# Nanobody design against a Methylovirgula ligni response regulator receiver domain-containing protein

Target sequence: MTFKRLVPVILVVEDEALVRFAAVGMLEDAGFRMIEAANSDEALELLAADSDVQLLFTDVNTPGTINGFALARQVRDRWPQIGIMIASGKQVPQNEKLPAGYRFEQKPYSPAAIVRHARELTSGWRGPAPGTLHLAF

Starting nanobody, numbered sequentially along the chain: QVQLQESGGGLVQAGGSLRLSCAASGTGDIIPVMGWYRQAPGKEREFVATIWINGKTRYADSVKGRFTISRDNAKNTVYLQMNSLKPEDTAVYYCAVVVLGDLFNQYWGQGTQVTVSS

Predicted complex (target, then binder):
């Protein structure tokens, strides 16, 4: 039983259409509502317009004015209630300063792991409460 | 390895129709997404259409209402029915897939030429 207001909303940021659509299909089948952006500029516009987003899912190499790390930092600063999941093909650099509440998914990764982590990052969401954010490492 | 075999390209007059096919083989994984891209001379490759394993479809605005994507899941084959073709549809058409075990990588076919004469 799912109410529309209770369905978690995930913004996926991915420039490659089929890859973005695969993420959308997988997460919709898991019960999430999906919003899409092809780059960081579109993502920021959508976030500014839509207060219902609960999780940002972006690739570290997201195109646009800023990359996926910089996008995640801006989202943390401007919308601290939004969980953040970043996909990466590399280990996170030791010297990278990361905002609290990031989760990193190292490629290649399983669909089941992505769905599980998205559920973890959205399961306790109650708006801008500090205790609803999940650190990923 | 995933292998993609396109067919169905050719020369057609404007207003005509073509049907492209692409069979995927060499993988035991489920293929949740299949689709088509195209690349015209001197241009970057662009998205055309995609279809999920459950039948949901999406199209680029430039082809909506003229092109129809479909798939046969038993054969791991995707089709593109192209109607009301225009000279600007002239391009090499590439099949592409995403497999379940590697959702953030896209596999490409070799391409098939479509030429639409005015």
């Amino acid at each position: 039983m799912t109410f529309k207001r209770l369905v978690p909303v995930i913004l996926v940021v991915e420039d490659e259409a089929l890859v973005r659509f695969a993420a959308v299909g997988m997460l919709e089948d898991a019960g999430f509502r999906m919003i899409e952006a092809a780059n960081s500029d579109e993502a920021l516009e959508l976030l500014a317009a839509d207060s219902d987003v609960q999780l940002l899912f972006t690739d570290v190499n997201t195109p646009g004015t800023i990359n996926g790390f910089a996008l995640a930092r801006q989202v943390r600063d401007r919308w601290p209630q939004i969980g953040i999941m970043i996909a990466s093909g590399k280990q996170v650099p030791q010297n990278e300063k990361l905002p609290a509440g990031y989760r990193f998914e190292q490629k290649p990764y399983s669909p089941a792991a992505i769905v599980r982590h998205a559920r973890e990052l959205t399961s306790g969401w109650r708006g801008p409460a500090p205790g609803t954010l999940h650190l990923a490492f | 390895q995933v292998q993609l075999q396109e067919s169905g390209g050719g020369l057609v007059q404007a207003g005509g129709s073509l049907r492209l096919s692409c069979a995927a083989s060499g993988t035991g994984d489920i293929i949740p997404v299949m689709g088509w891209y195209r690349q015209a001379p001197g241009k970057e490759r662009e998205f055309v259409a995609t279809i999920w394993i459950n039948g949901k479809t999406r199209y680029a605005d430039s082809v909506k209402g003229r092109f129809t994507i479909s798939r046969d899941n038993a054969k791991n084959t995707v089709y593109l029915q192209m109607n009301s073709l225009k000279p600007e549809d002239t391009a090499v058409y590439y099949c592409a897939v995403v497999v379940l075990g590697d959702l953030f990588n896209q596999y490409w076919g070799q391409g098939t030429q479509v030429t639409v004469s005015s």

All structures and outcomes here are computed rather than measured, with each effect inferred by comparing predicted interfaces.

## CDR2 and its neighboring loops

Trial 1 introduces N54Q/R58T, and the prediction is weaker binding than the parent, here the starting nanobody. In CDR2, binder R58 packs against target F21 and forms a salt bridge with E36. Threonine, short and uncharged, loses the bridge and only grazes F21. Position 54 brushes target D29 with either amide side chain. Arginine's loss is the likelier cause, although the pair does not isolate it.

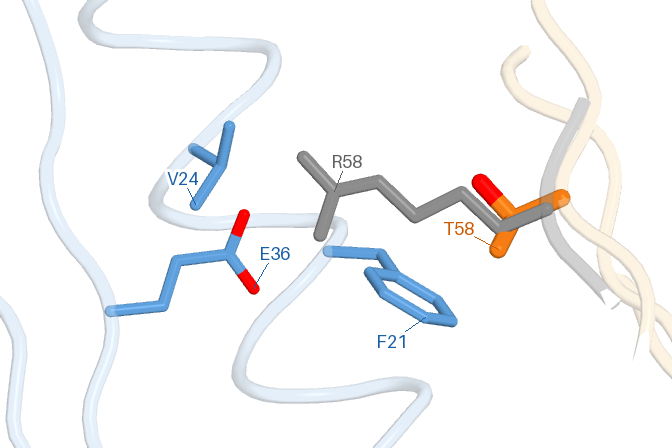
R58T beside target F21, V24 and E36, with the old side chain gray, the new one orange and target residues blue. Here and below, any dashes link polar atoms that lie close in one sampled model; the discussion ignores those that don't recur across predictions.

Trial 2, L100Y, gives no predicted change in binding. Leucine and tyrosine at this CDR3 position both rest on target P111, so the larger ring seems to add little. The parent stays.

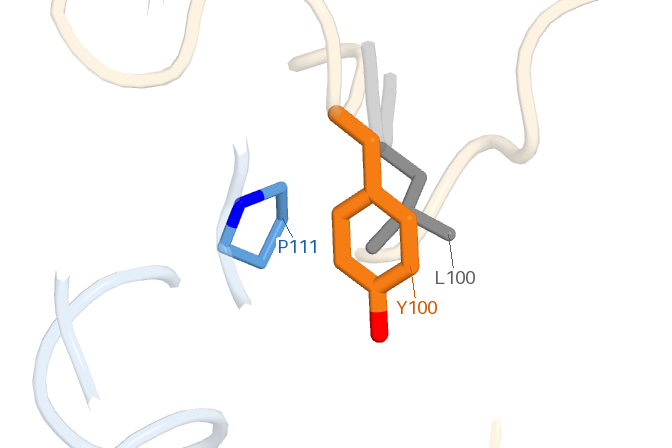
L100Y with target P111.

In trial 3, the D102G variant is expected to bind on par with the parent. Binder D102, in CDR3, has no stable partner, and glycine only skims target P108, Y109 and P111. Nearby, binder F104 trades target V19 for A22, A23 and M26, with no net benefit. The mutation is not kept.

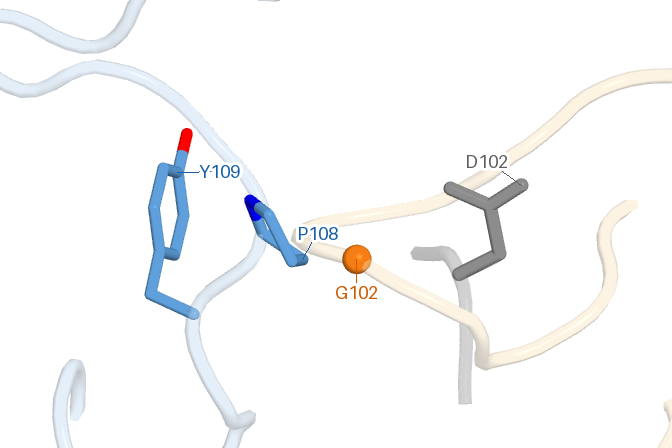
D102G with target P108 and Y109.

Trial 4 makes R58F, and binding is predicted to weaken. Phenylalanine preserves the packing on target F21 but cannot form the salt bridge with E36. Both replacements of R58 remove that bridge, and this single mutation suggests that hydrophobic contact alone cannot make up for it. Arginine stays.

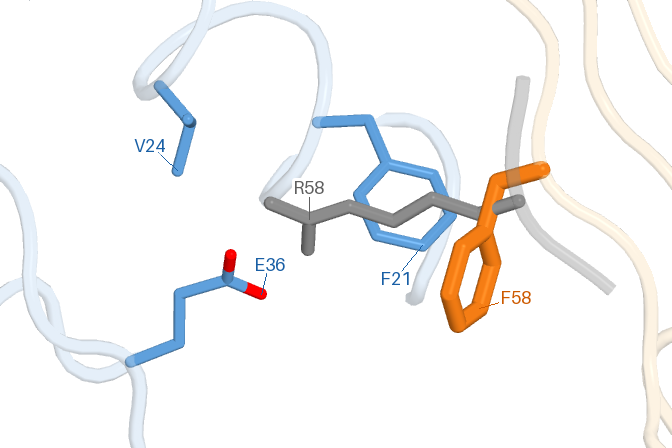
R58F with target F21, V24 and E36.

Trial 5, V33I/W52Y, leaves predicted binding about the same. In CDR1, isoleucine keeps valine's contacts with target L18 and A22 and adds F21. In CDR2, W52 lies against target G25, whereas tyrosine also reaches D29 and hydrogen bonds to it and to the backbone of G25 and M26. Binder T50 and Q106 lose their packing on L18, which may offset these gains. Neither mutation is retained.

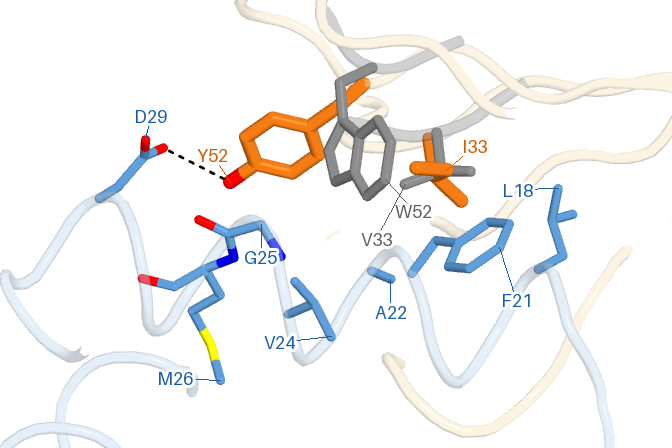
V33I/W52Y with target L18, F21, A22, V24, G25, M26 and D29.

## CDR3 and the target segment from K107 to P111

In trial 6, the D102K/N105L variant is expected to bind more strongly than the parent. Binder N105 only brushes target V19, but leucine packs on P108, a nonpolar ring suited to an aliphatic partner. K102 lightly touches target Y109, S110 and P111, where aspartate had no steady contact, and binder L103 exchanges M26 for P108. Better packing along this loop is a plausible explanation, though neither mutation is tested alone. This variant becomes the parent.

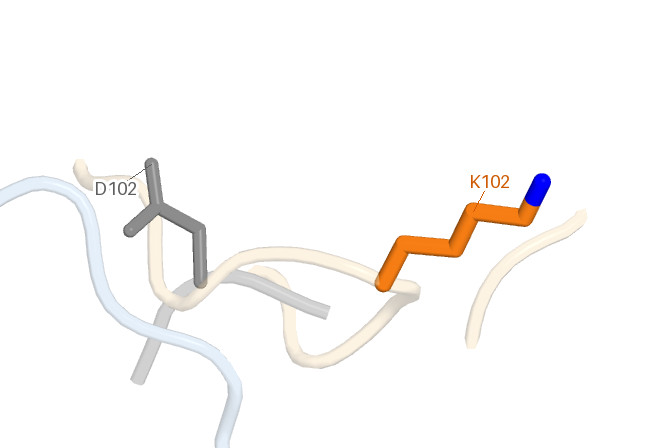
D102K, with the old binder laid onto the new pose and no target residue close enough to be drawn.

Trial 7 introduces F104G, and predicted binding improves. Binder F104 packs against target V19, A22, A23, M26, Y109 and P111 and makes a backbone hydrogen bond with Y109. Glycine gives all this up and forms a backbone hydrogen bond to K107.

The neighbors suggest why removing so much contact can help. Binder V98 regains target V19, while L103 regains M26 and, in the new model, packs on Y109 and P111 and pairs its backbone with Y109. Small, flexible glycine may let CDR3 settle so that other residues do the ring's work. F104G joins the parent.

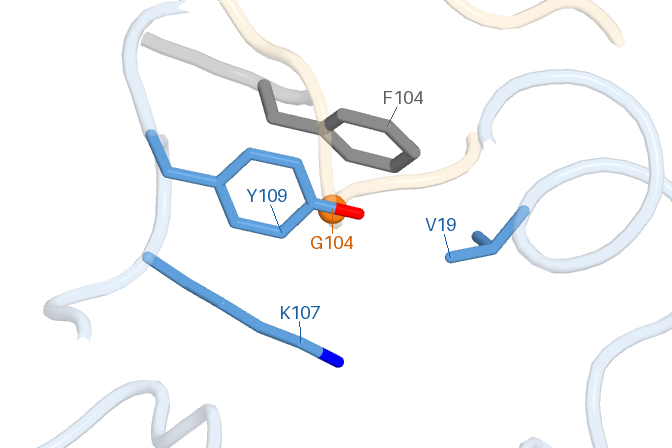
F104G with target V19, K107 and Y109, the old binder laid onto the new pose.

Trial 8, K56P/G101Q, yields no predicted change in binding. In this parent, CDR2 residue K56 only grazes target E28, and proline makes similarly faint contact with F21. In CDR3, G101 skims target P108, while glutamine skims Y109, S110 and P111. Exchanging marginal contacts apparently matters little, and the parent stands.

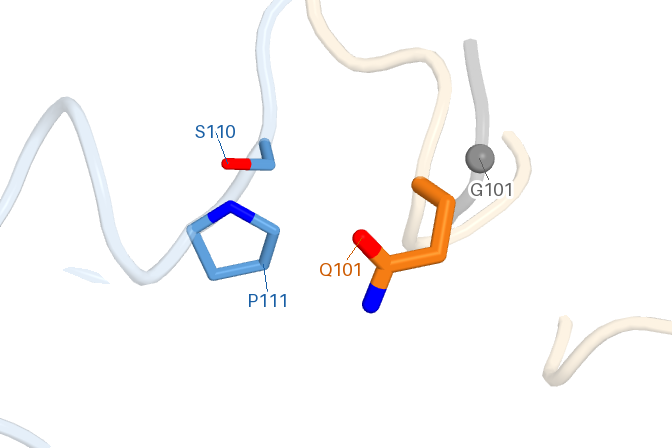
G101Q with target S110 and P111.

## The surface around target L18 and V19

In trial 9, the V33A/G104R variant is expected to bind far more weakly than the parent. Alanine at binder position 33 keeps target L18 and A22 but loses F21. R104 forms salt bridges with target E14 and D59, yet presses against the like-charged K107, replacing glycine's backbone hydrogen bond. In the binder framework, Y37 loses its bond to the A17 backbone and F47 leaves L18. Repulsion, crowding and lost packing could each contribute, and the new salt bridges do not compensate. Both mutations are dropped.

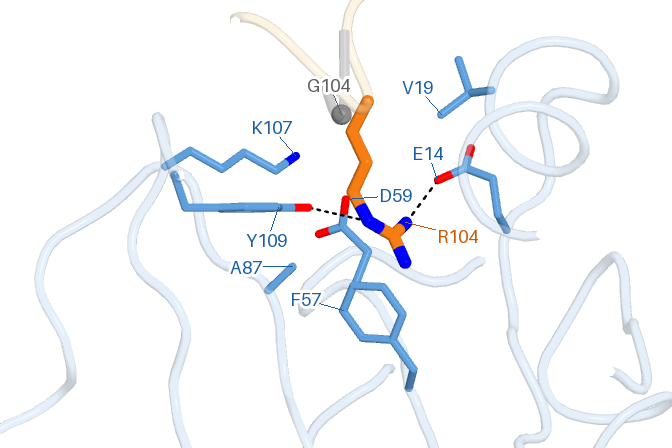
G104R with target E14, V19, F57, D59, A87, K107 and Y109.

Trial 10 makes G104Y/Q106Y, and predicted binding falls steeply. Binder Y104 packs on target K107 without glycine's backbone bond. At the end of CDR3, Q106 hydrogen bonds to target E16 and the backbone of L18 and V19. Tyrosine packs on L18 and V19 but makes none of these bonds, and the same two framework contacts disappear. Either mutation could be responsible, although phenylalanine, arginine and tyrosine together suggest that bulk suits position 104 poorly. The parent is kept.

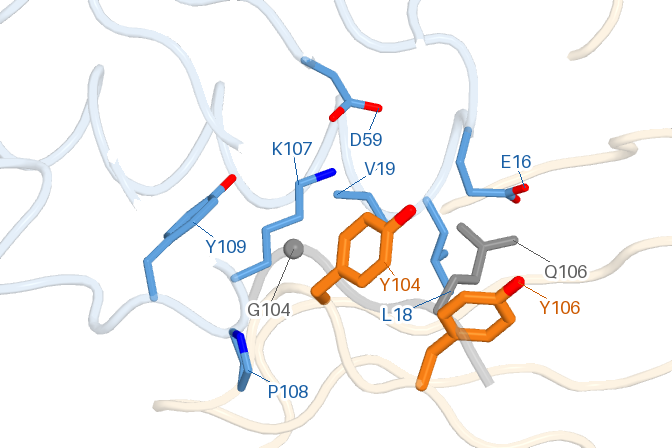
G104Y/Q106Y with target E16, L18, V19, D59, K107, P108 and Y109.

Trial 11, T50E, gives a worse binder in the prediction. T50, in CDR2, packs on target F21. Glutamate touches L18 as well, but brings a charge to these hydrophobic side chains without gaining a salt bridge, which probably costs more than the contact returns. Binder F47 also loses its packing on F21. Threonine stays.

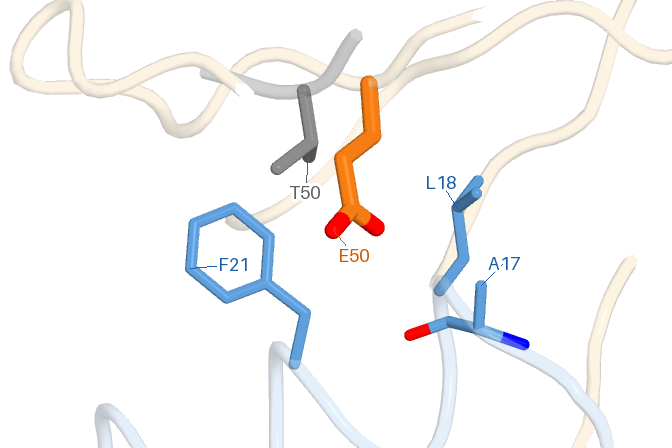
T50E with target A17, L18 and F21.

In trial 12, the V98I/L100H variant is expected to bind more weakly than the parent. Both CDR3 positions keep their target partners: L18, V19 and A22 for position 98, and P111 for position 100. These contacts do not explain the decline. Farther along the loop, however, binder G104 loses its bond to K107 and L105 leaves P108, hinting at a small displacement of CDR3. The pair is discarded.

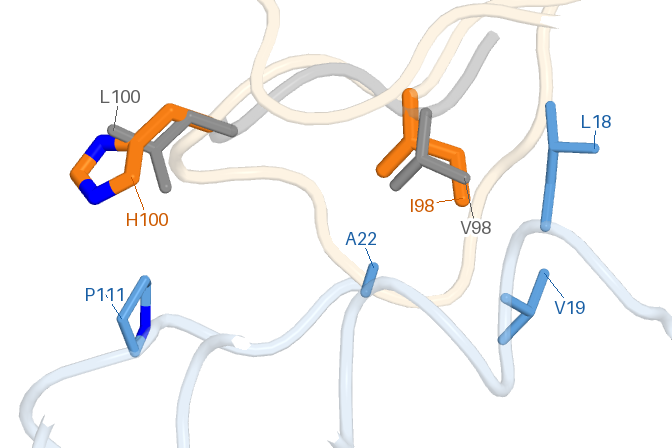
V98I/L100H with target L18, V19, A22 and P111.

Trial 13 introduces G35A/L105R, and binding is predicted to weaken greatly. At the end of CDR1, alanine packs on target L18, which glycine only brushes. R105 abandons leucine's packing on target P108 and barely reaches V19. Binder Y37 loses its packing on L18 and its bond to the A17 backbone, and F47 leaves A17. The added methyl group may crowd the framework away, or CDR3 may miss its hydrophobic contact. Neither mutation is carried forward.

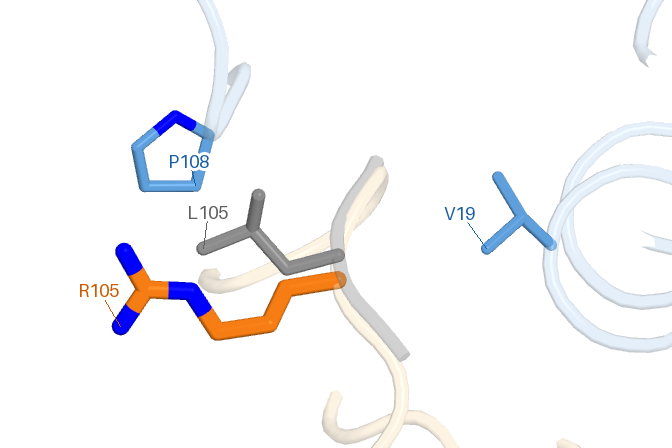
L105R with target V19 and P108.

## The patch at target M26 and P111

Trial 14, V98L/L103H, produces a much worse predicted binder. In CDR3, leucine at 98 retains only target V19, losing L18 and A22. H103 merely grazes target P108, giving up leucine's packing on M26, Y109 and P111 and its backbone bond with Y109. A polar ring may fit this largely nonpolar patch poorly, but both positions lose contacts, so the cost cannot be assigned to one. The parent is unchanged.

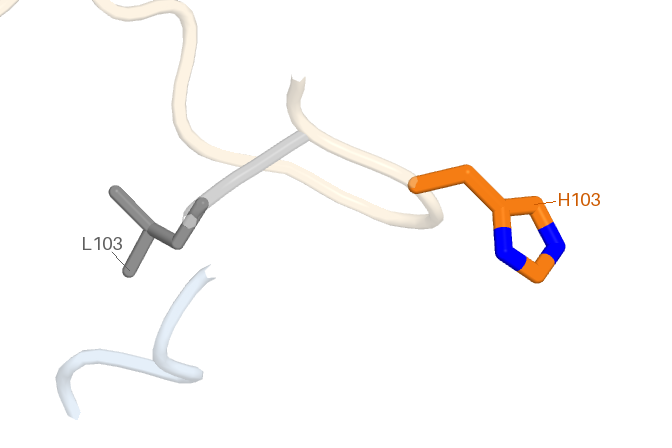
L103H, with the old binder laid onto the new pose and no target residue close enough to be drawn.

In trial 15, the L103I variant is expected to bind more weakly than the parent. Isoleucine keeps target M26 and Y109, including the backbone bond, but exchanges P111 for A22. Binder Y37 also loses its bond to the A17 backbone. Since the two side chains are hydrophobic isomers, shape is the likely difference. Like histidine, isoleucine fails to pack on P111, and leucine stays.

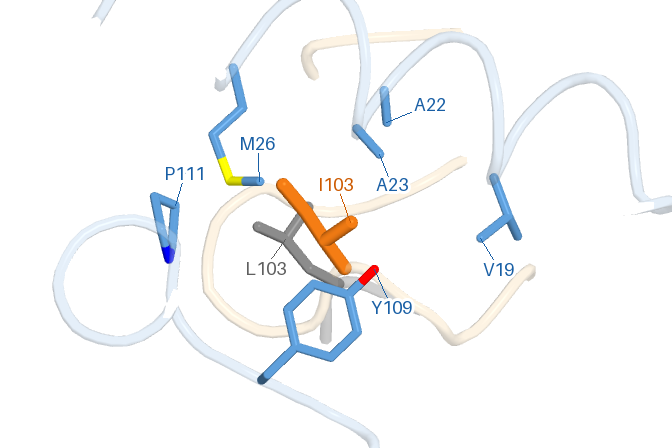
L103I with target V19, A22, A23, M26, Y109 and P111.

Trial 16 makes P32Y/L100K, and predicted binding improves. Binder P32, in CDR1, has no steady contact, whereas tyrosine reaches target M26 and P111, both good partners for an aromatic ring. K100 packs on P111 as leucine does, presumably through its aliphatic stem. Binder T50 adds L18 and W52 adds A22 and M26, although F47 and W52 lose packing and a backbone bond, respectively, at F21. Tyrosine's new contacts are the more evident explanation, but the pair does not separate the two mutations. Both are kept.

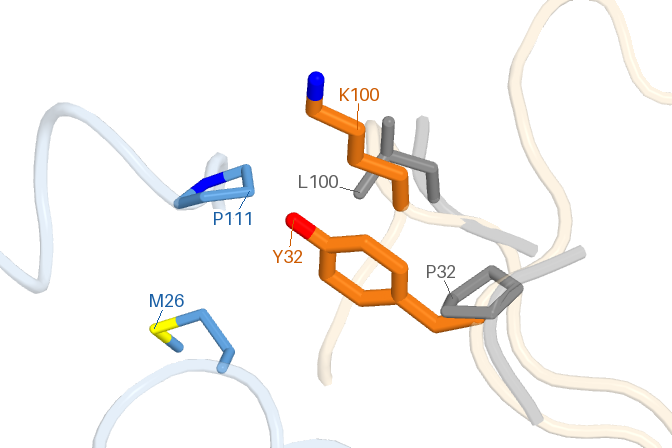
P32Y/L100K with target M26 and P111.

## The interface as a whole

The best design carries P32Y/L100K/D102K/F104G/N105L. Its interface is modelled with confidence, and it is predicted to bind far better than the starting nanobody.

Final sequence: QVQLQESGGGLVQAGGSLRLSCAASGTGDIIYVMGWYRQAPGKEREFVATIWINGKTRYADSVKGRFTISRDNAKNTVYLQMNSLKPEDTAVYYCAVVVKGKLGLQYWGQGTQVTVSS

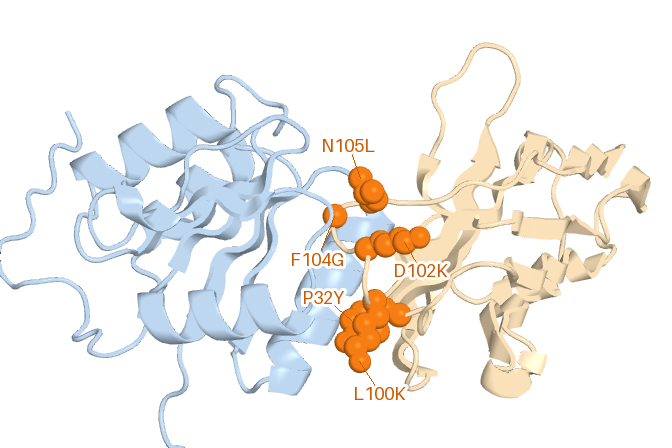
The final complex, with the target pale blue, the binder pale orange and side chains that differ from the start as orange spheres.

The predictions favor close, largely nonpolar packing on the target helix bearing L18, V19, F21, A22 and M26. Binder V33, F47, T50 and V98 supply this, with the ring of W52 lying across G25. Polar contacts flank the patch: binder Y37 and Q106 hydrogen bond to target E16, and R58 pairs with E36. Position 58 appears to need a long, positively charged side chain.

Along the target segment from K107 to P111, the models favor leucine at binder position 103, glycine at 104 and a hydrophobic residue at 105, with backbone bonds to Y109 and K107. An aromatic residue at 32 spans M26 and P111, and lysines at 100 and 102 accompany predicted gains, though none of these is tested alone. Positions 56, 100, 101 and 102 appear comparatively tolerant.

The single mutations argue against a negative charge at binder position 50, an uncharged residue at 58, isoleucine at 103 and phenylalanine at 104. The pairs add caution about other large residues at 104, enlarging 35 or 98, and replacing L105 or Q106. Every steep predicted loss also breaks the bond between binder Y37 and the target A17 backbone, so the predictions favor added contacts that leave the framework seated against A17 and L18.